Researcher: The target is an AraC effector-binding domain-containing protein from Bacillaceae.

Target sequence: MSNGKLTISKPQIVELDEIKLAGRSCSTTMEQKDVKIPNMVEAFHVGDIQNISNRINAPSSYGMYIDPPNWDPDKDEFTWVAAVEVSSLEELPLGLEGKVIPAGRYASLRYNPVEHKELEPYSYLYRWIKESGYEQVGDFGFEYYEPFAGVNTEYTLYFPIK

Starting nanobody, numbered sequentially: DVQLVESGGGVVQPGGSLRLSCVASGYNLGGAVMGWYRQAPGKEREKVAHILWTDSTNYADSAKGRFTISRDESKNTVYLQMNSLRPEDTAAYYCRALSPYRPDDYWGQGTLVTVSS

Folding the sequences together gives this model.
């Protein structure tokens, strides 16, 4: 029986303005993700973030997945990006990448990895979008942190929709 | 307290059929990457089939055309329908639930399938 403490917030539909990101990425398989992603994310937050002089809206940060076309989890890698918002993509520190979250409509889900651990958030939001009559689009989604404090950080998950 | 429990294994003659079930508690299967794996004595565990949260399915070459993975979200259950069974299908069969981006990776205890005359 539920203790009543594990109730997840209802997903929401929101409009976002374009968000410019500076970040570090890694490519990984499903089997390696739990080693590769945390190592890259730590390197970004401990080191790279210090070099991003045009960061805005600190202490907020982002984790972003990018899937290959027709992703097969058994064979294909996906990309994870650790990033912060920047005012411009024109002069990024060496070794960092620019990414853009397009302006548009998104479905969002507030998720706490500790309190909501029985629920897989990505598939939950995906199914909610379909059942609500929307369509998830694009090959990406992102987690928004206020701030990032490790793997147990409460975050908002966003999927682009139409 | 996530738990995956397989059932439906047994002894069957070549050419026969079995349906395996995997029931979850403490975790909602409707959104996971669900897979069936098997391990024959003396061999490494191998993937047989998976079903994504999008309902897209994939099968090992050895299973294509004979096995079907499916999901019943109302029962929090994943199935493997196995037809045209062969002696080389003899193995312990395991259910796995995996999050694509979170560090959730759960396994069942297995159910034994024996195909022999």
């Amino acid at each position: 029986m539920s203790n009543g403490k594990l109730t997840i917030s209802k997903p929401q539909i929101v409009e976002l303005d374009e968000i410019k990101l500076a970040g570090r990425s890694c490519s990984t398989t499903m089997e390696q993700k739990d080693v590769k992603i945390p190592n890259m994310v730590e390197a970004f937050h401990v080191g790279d973030i210090q070099n991003i002089s045009n960061r805005i809206n600190a202490p907020s940060s982002y984790g972003m997945y990018i899937d290959p076309p027709n992703w097969d989890p058994d064979k294909d890698e996906f990309t994870w990006v650790a990033a912060v918002e920047v005012s411009s993509l024109e002069e990024l520190p060496l070794g960092l990448e620019g990414k853009v979250i397009p302006a548009g409509r998104y479905a969002s889900l507030r998720y706490n990895p500790v309190e909501h651990k029985e629920l897989e958030p990505y598939s939950y939001l995906y199914r909610w979008i379909k059942e609500s009559g929307y369509e998830q689009v694009g090959d990406f989604g992102f987690e928004y942190y206020e701030p990032f404090a490790g793997v147990n950080t409460e975050y908002t998950l966003y999927f682009p929709i139409k | 307290d996530v738990q995956l429990v397989e059932s439906g294994g047994g002894v069957v003659q070549p050419g026969g059929s079995l349906r395996l079930s995997c029931v979850a508690s403490g975790y909602n299967l409707g959104g996971a990457v669900m897979g069936w794996y098997r391990q024959a004595p003396g061999k490494e565990r191998e993937k047989v089939a998976h079903i994504l949260w999008t309902d897209s399915t994939n099968y090992a070459d050895s299973a294509k055309g004979r096995f079907t993975i499916s999901r019943d979200e109302s029962k929090n259950t994943v199935y493997l329908q196995m037809n045209s069974l062969r002696p080389e299908d003899t193995a312990a069969y395991y259910c796995r639930a995996l999050s694509p981006y979170r560090p959730d990776d759960y396994w069942g205890q297995g159910t034994l399938v024996t195909v022999s005359s």

Modeller: All structures and effects on binding here are computed, not measured.

Researcher: The first candidate makes CDR3 swaps R96Y and P100S. R96 forms a salt bridge with target E31, and P100 rests against target E120. What happens?

Modeller: Predicted binding is reduced. No reliable pose emerges, so losing those contacts is only a possible cause.

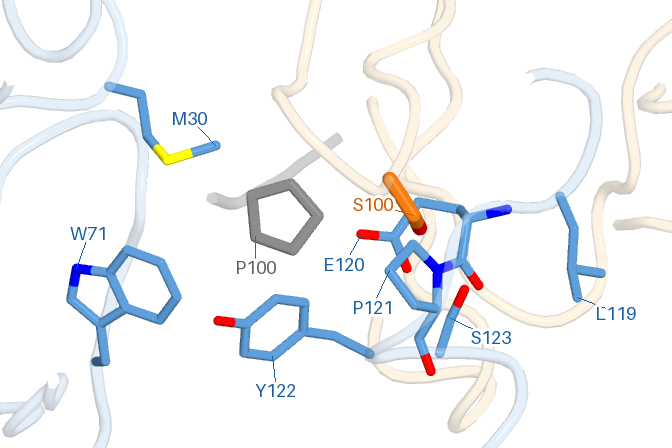
P100S overlaid on the earlier pose, with the old side chain gray, the new orange, and target residues including E120 blue. Only one of the repeated predictions is pictured each time, with dashes for its possible hydrogen bonds; a bond that most other predictions lack is treated as absent in the text.

Researcher: Back on the starting design, what about L52V in CDR2 and R102Y in CDR3? L52 touches target P73, and R102's backbone hydrogen-bonds to target K33.

Modeller: They greatly reduce predicted binding. The complex is too uncertain to show why.

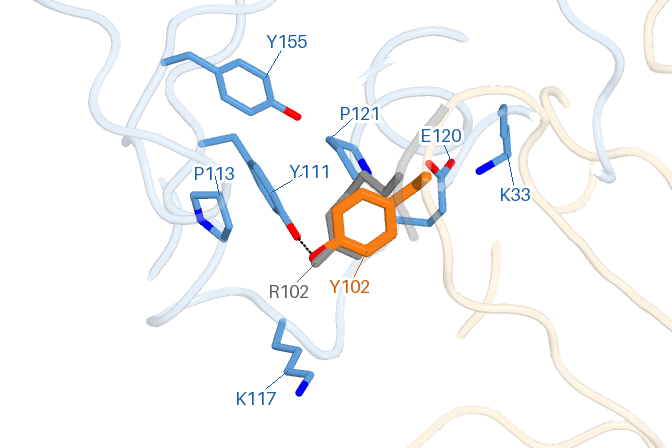
R102Y near target K33, Y111 and E120.

Researcher: And D55G with S99A? D55 in CDR2 has no stable contact, while S99 in CDR3 hydrogen-bonds to target E120.

Modeller: Predicted binding is reduced, with no dependable pose. Alanine lacks serine's hydroxyl, which may contribute.

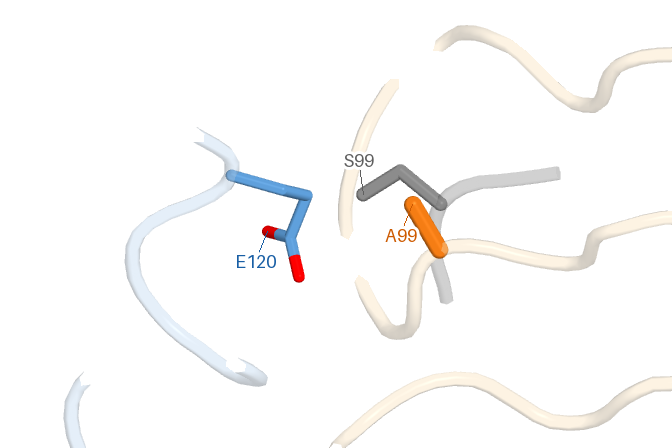
S99A beside target E120.

Researcher: Next come A32L in CDR1 and P100Q. A32 grazes target S123, and P100 lies against target E120.

Modeller: Predicted binding is improved, making this the working design. L32 meets target E120, while Q100 contacts target M30, W71 and F78 and hydrogen-bonds to D67. Glutamine plausibly suits a hydrophobic patch with a polar partner nearby, though either swap could be responsible.

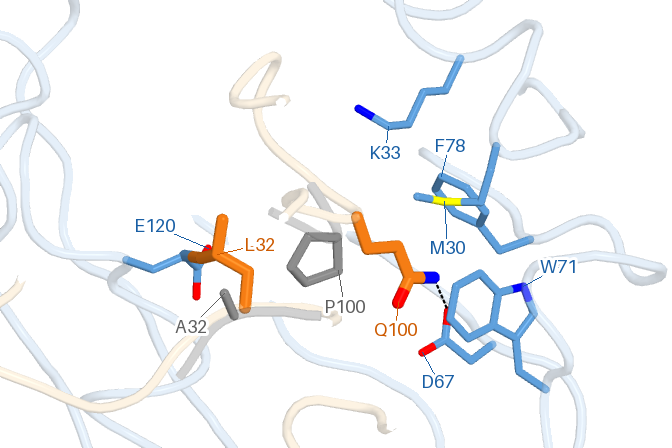
P100Q and A32L among target M30, D67, W71, F78 and E120.

Researcher: What of V33I and Y101F? V33 in CDR1 makes no lasting contact. Y101 in CDR3 touches target Y65, F78, W80 and Y122 and hydrogen-bonds to D67.

Modeller: The pair improves predicted binding and is kept. I33 reaches target W71 and P73, F101 retains target Y65, W80 and Y122, and binder K47 gains a salt bridge to target D72. Isoleucine may fill spare room, and the hydroxyl may be dispensable with binder Q100 already bonding to target D67.

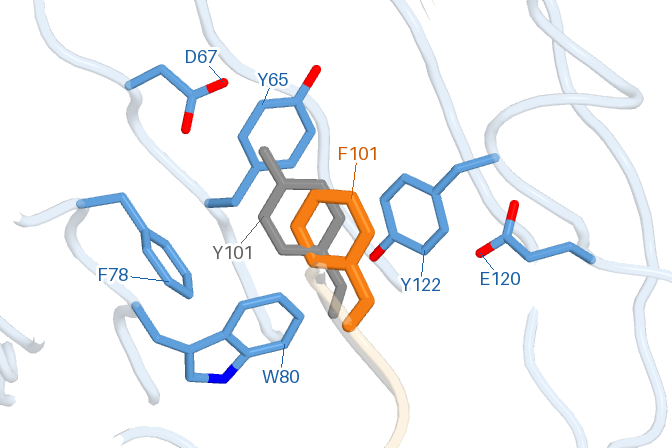
Y101F among target Y65, D67, W80 and Y122.

Researcher: How do G31D and I33D fare in CDR1? G31's backbone hydrogen-bonds to target S123, and I33 sits against target W71 and P73.

Modeller: Predicted binding is sharply reduced. D31 gains a salt bridge to target R127, but D33 only brushes the target, and bridges to target D74 and K130 disappear. Placing a charge beside that nonpolar patch probably costs more than the new bridge returns.

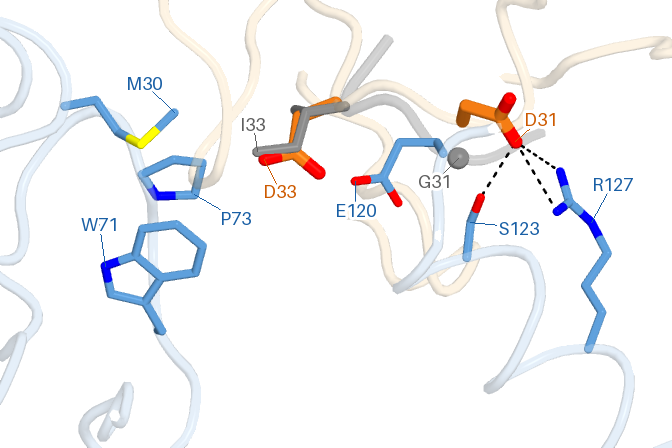
G31D and I33D near target W71, P73, S123 and R127.

Researcher: Suppose that glycine by target S123 takes G31H instead, alongside Q100V. Q100 contacts target M30, W71, F78 and D67.

Modeller: There is a large reduction in predicted binding. H31 meets target Y122, Y126 and F159, while binder W53 loses target F159. V100 keeps the hydrophobic contacts but cannot hydrogen-bond to target D67. Crowding and that missing bond could both matter.

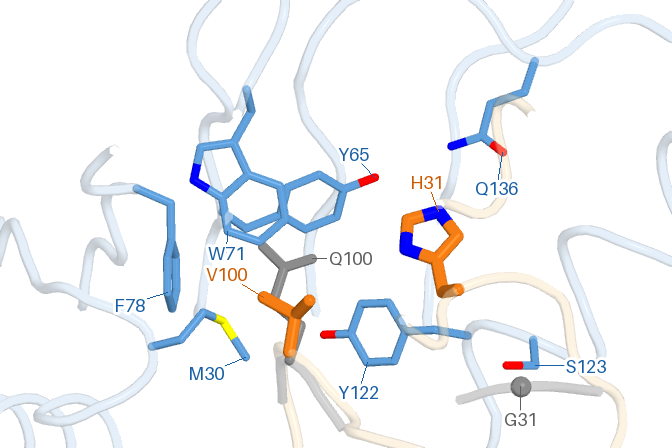
Q100V and G31H with target M30, W71, F78, Y122 and S123.

Researcher: What about W53H with Q100E? W53 in CDR2 lies against target Y122, Y126 and F159, and Q100 bonds to target D67.

Modeller: Predicted binding is greatly reduced, and no trustworthy pose results. Glutamate might repel target D67, and histidine offers less surface to the aromatic rings.

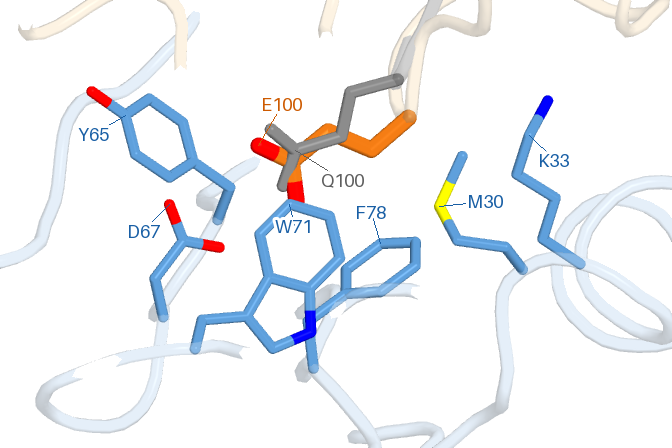
Q100E near target D67, W71 and F78.

Researcher: And Y27I with L32I in CDR1? Y27 skims target K117, E118 and E120, while L32 now has no stable contact.

Modeller: Predicted binding is essentially unchanged, so the working design stays. I27 holds no contact and I32 just grazes target E120 and S123, suggesting both positions are peripheral.

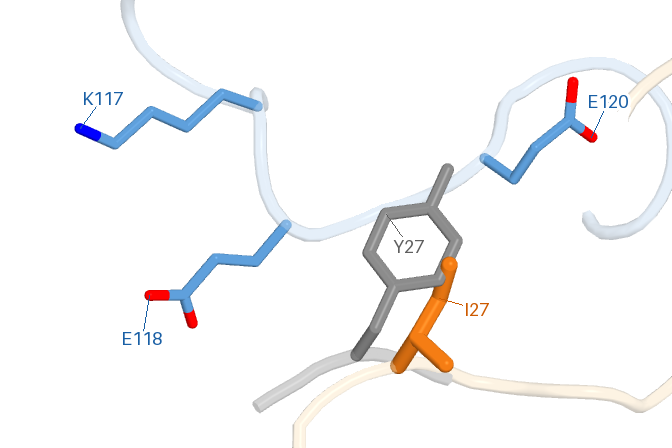
Y27I near target K117, E118 and E120.

Researcher: The next candidate has I33L and S99T. I33 touches target W71 and P73, and S99's backbone now bonds to target K33.

Modeller: Predicted binding is strongly reduced. Both swaps alter side-chain branching, which might spoil a close fit, but there is no reliable structure to confirm it.

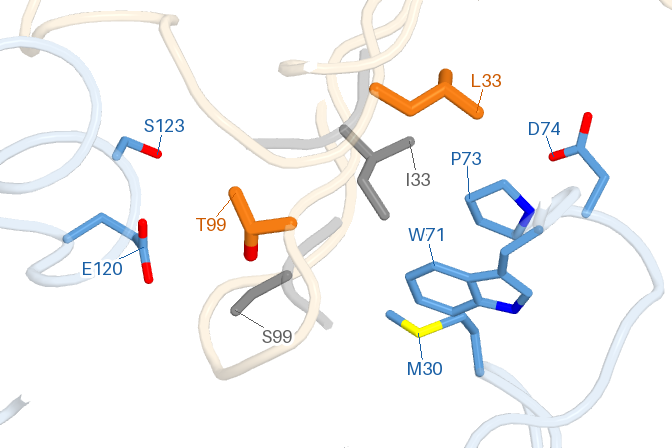
I33L and S99T with target W71, P73 and E120.

Researcher: What about H50Y and N58D in CDR2? H50 rests on target P73, and N58 brushes target D72.

Modeller: They reduce predicted binding greatly and leave the pose uncertain. Aspartate may be unwelcome beside target D72 and D74, and tyrosine may be too bulky.

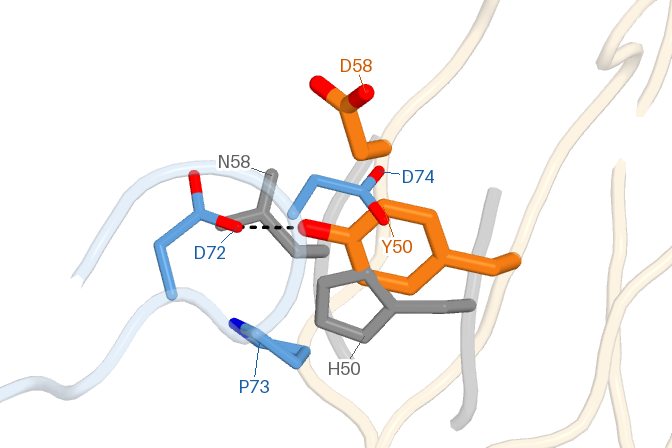
H50Y and N58D beside target D72, P73 and D74.

Researcher: And G30D with L52V? G30 in CDR1 lightly touches target S123 and R127, while L52 covers target W71 and P73.

Modeller: Predicted binding is much reduced, without a credible pose. Both candidates containing L52V fare badly, hinting that leucine's reach matters, though neither isolates it.

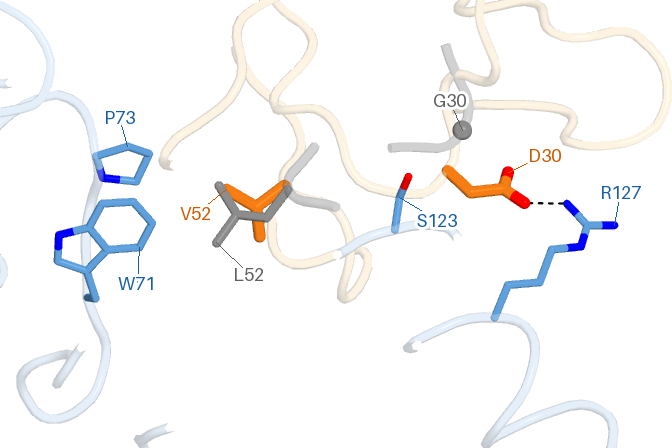
G30D and L52V with target W71, P73, S123 and R127.

Researcher: How about N58T with L98R? N58 grazes target D72, and L98 in CDR3 contacts target M30.

Modeller: Predicted binding is improved, and both swaps carry forward. R98 keeps target M30 and adds a salt bridge to D74, while T58 only skims target W71. Arginine seems suited here, with a greasy stem for methionine and a charged tip for aspartate, although its effect isn't separated from T58's.

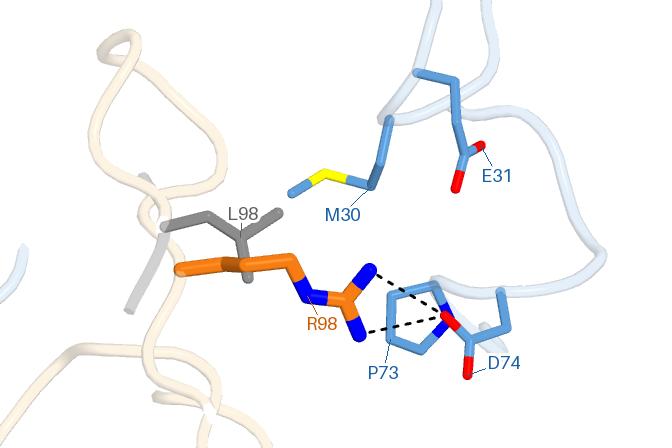
L98R near target M30 and D74.

Researcher: What if R98L and F101Y restore two original residues? R98 engages target M30 and D74, and F101 touches target Y65, W80 and Y122.

Modeller: Predicted binding is heavily reduced. Y101 regains its bond to target D67, but L98 cannot bridge to target D74, and binder Y37 loses its hydrogen bond there. The restored hydroxyl apparently doesn't compensate, and may itself be unfavorable.

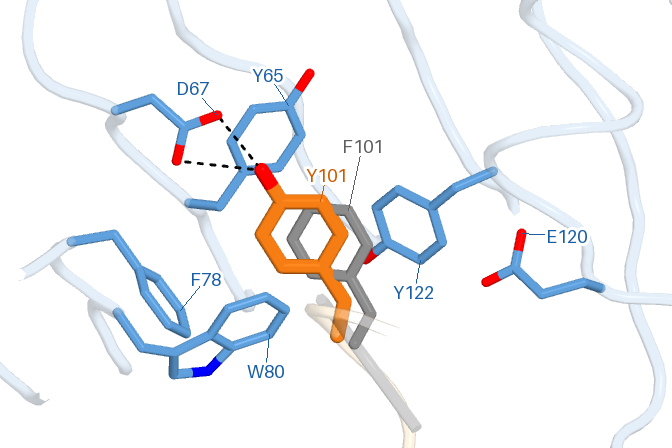
F101Y among target Y65, D67, W80 and Y122.

Researcher: Next are L52E and Q100F. L52 meets target W71 and P73, and Q100 contacts target M30, W71, F78 and D67.

Modeller: Predicted binding is greatly reduced, and the nanobody docks differently. E52 pairs with target K117, while F100 lies against target P113, F148, V151 and Y155. The original site probably accommodates the added charge or bulk poorly.

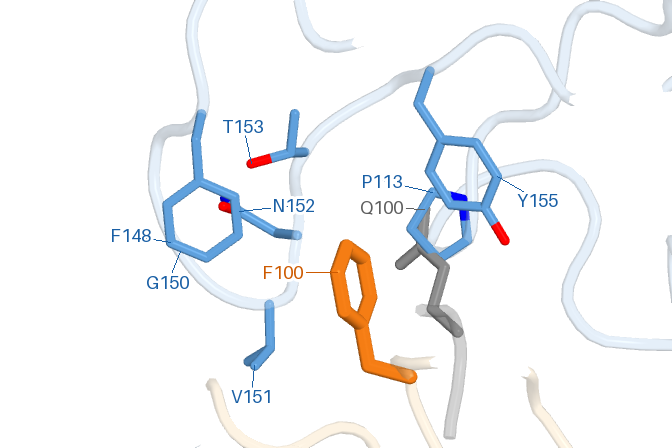
Q100F near target P113, F148, V151 and Y155, with the old binder overlaid on the new pose.

Researcher: What about T58K and R102F? T58 brushes target W71. R102 touches target E120 and hydrogen-bonds to K33, Y111, K117 and L119.

Modeller: Predicted binding is improved, giving a new working design. K58 forms a salt bridge with target D72 and bonds to target N70's backbone. F102 keeps its backbone bond to target K33 and lies against E120 and P121. Charge pairing and ring packing together seem to outweigh arginine's lost hydrogen bonds.

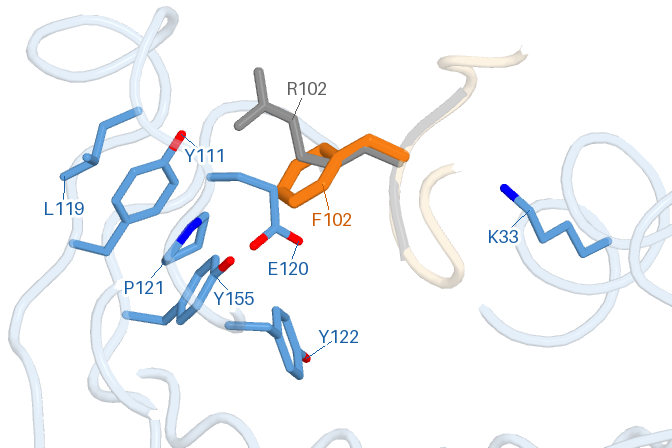
R102F near target K33, Y111, E120 and P121.

Researcher: And R98F with S99F? R98 contacts target M30 and D74, and S99's backbone bonds to target K33.

Modeller: This candidate sharply reduces predicted binding. F98 touches target M30 and P73, and F99 meets target E120, but the salt bridge and backbone bond are gone. Binder I33 and Q100 also lose target M30, suggesting the rings disturb neighboring packing.

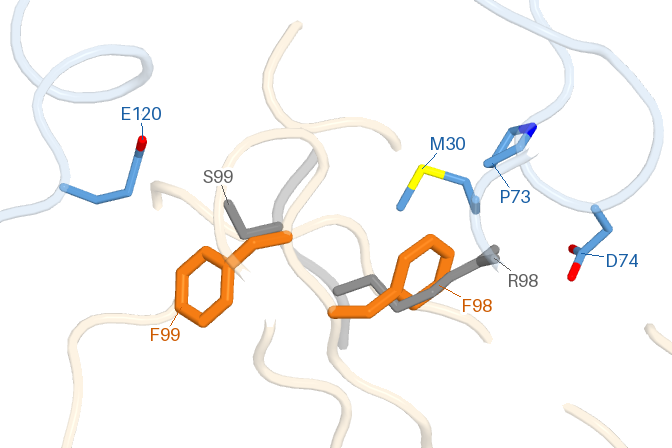
R98F and S99F with target M30, P73, D74 and E120.

Researcher: What of R98S and Q100H? Both old residues touch target M30, with R98 bridging to target D74 and Q100 bonding to target D67.

Modeller: Predicted binding is greatly reduced. No dependable pose shows why, though serine cannot supply the bridge and histidine may not reproduce glutamine's geometry.

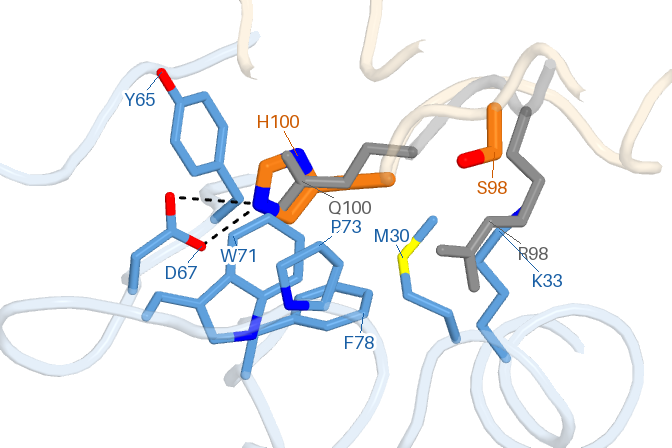
Q100H and R98S among target M30, D67, W71 and P73.

Researcher: Which design is best overall?

Modeller: The one carrying A32L, V33I, N58K, L98R, P100Q, Y101F and R102F. Its predicted binding is greatly improved over the start, and its interface is modelled with confidence.

Final sequence: DVQLVESGGGVVQPGGSLRLSCVASGYNLGGLIMGWYRQAPGKEREKVAHILWTDSTKYADSAKGRFTISRDESKNTVYLQMNSLRPEDTAAYYCRARSQFFPDDYWGQGTLVTVSS

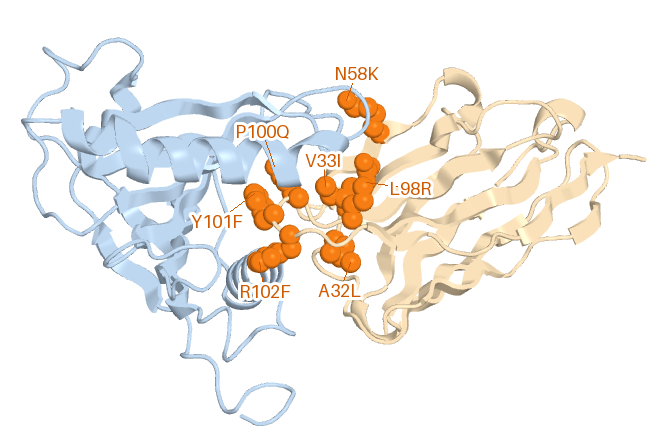
The final complex, with the target pale blue, the binder pale orange and changed side chains as orange spheres.

Researcher: So what does this target want from a binder?

Modeller: The predictions favor positive side chains facing target D72 and D74, supplied by binder K47, K58, R96 and R98. They favor aliphatic I33 and L52 against target W71 and P73, and glutamine at binder position 100, combining packing with a hydrogen bond to target D67. Binder aromatics complete the interface: W53 by target Y126 and F159, F101 among target Y65, W80 and Y122, and F102 over target E120 and P121.

They disfavor candidates with acids at binder positions 33, 52, 58 or 100, a shorter residue at 52, or replacements for R98, S99 or Q100. Because the swaps come in pairs, each single-position preference remains an inference.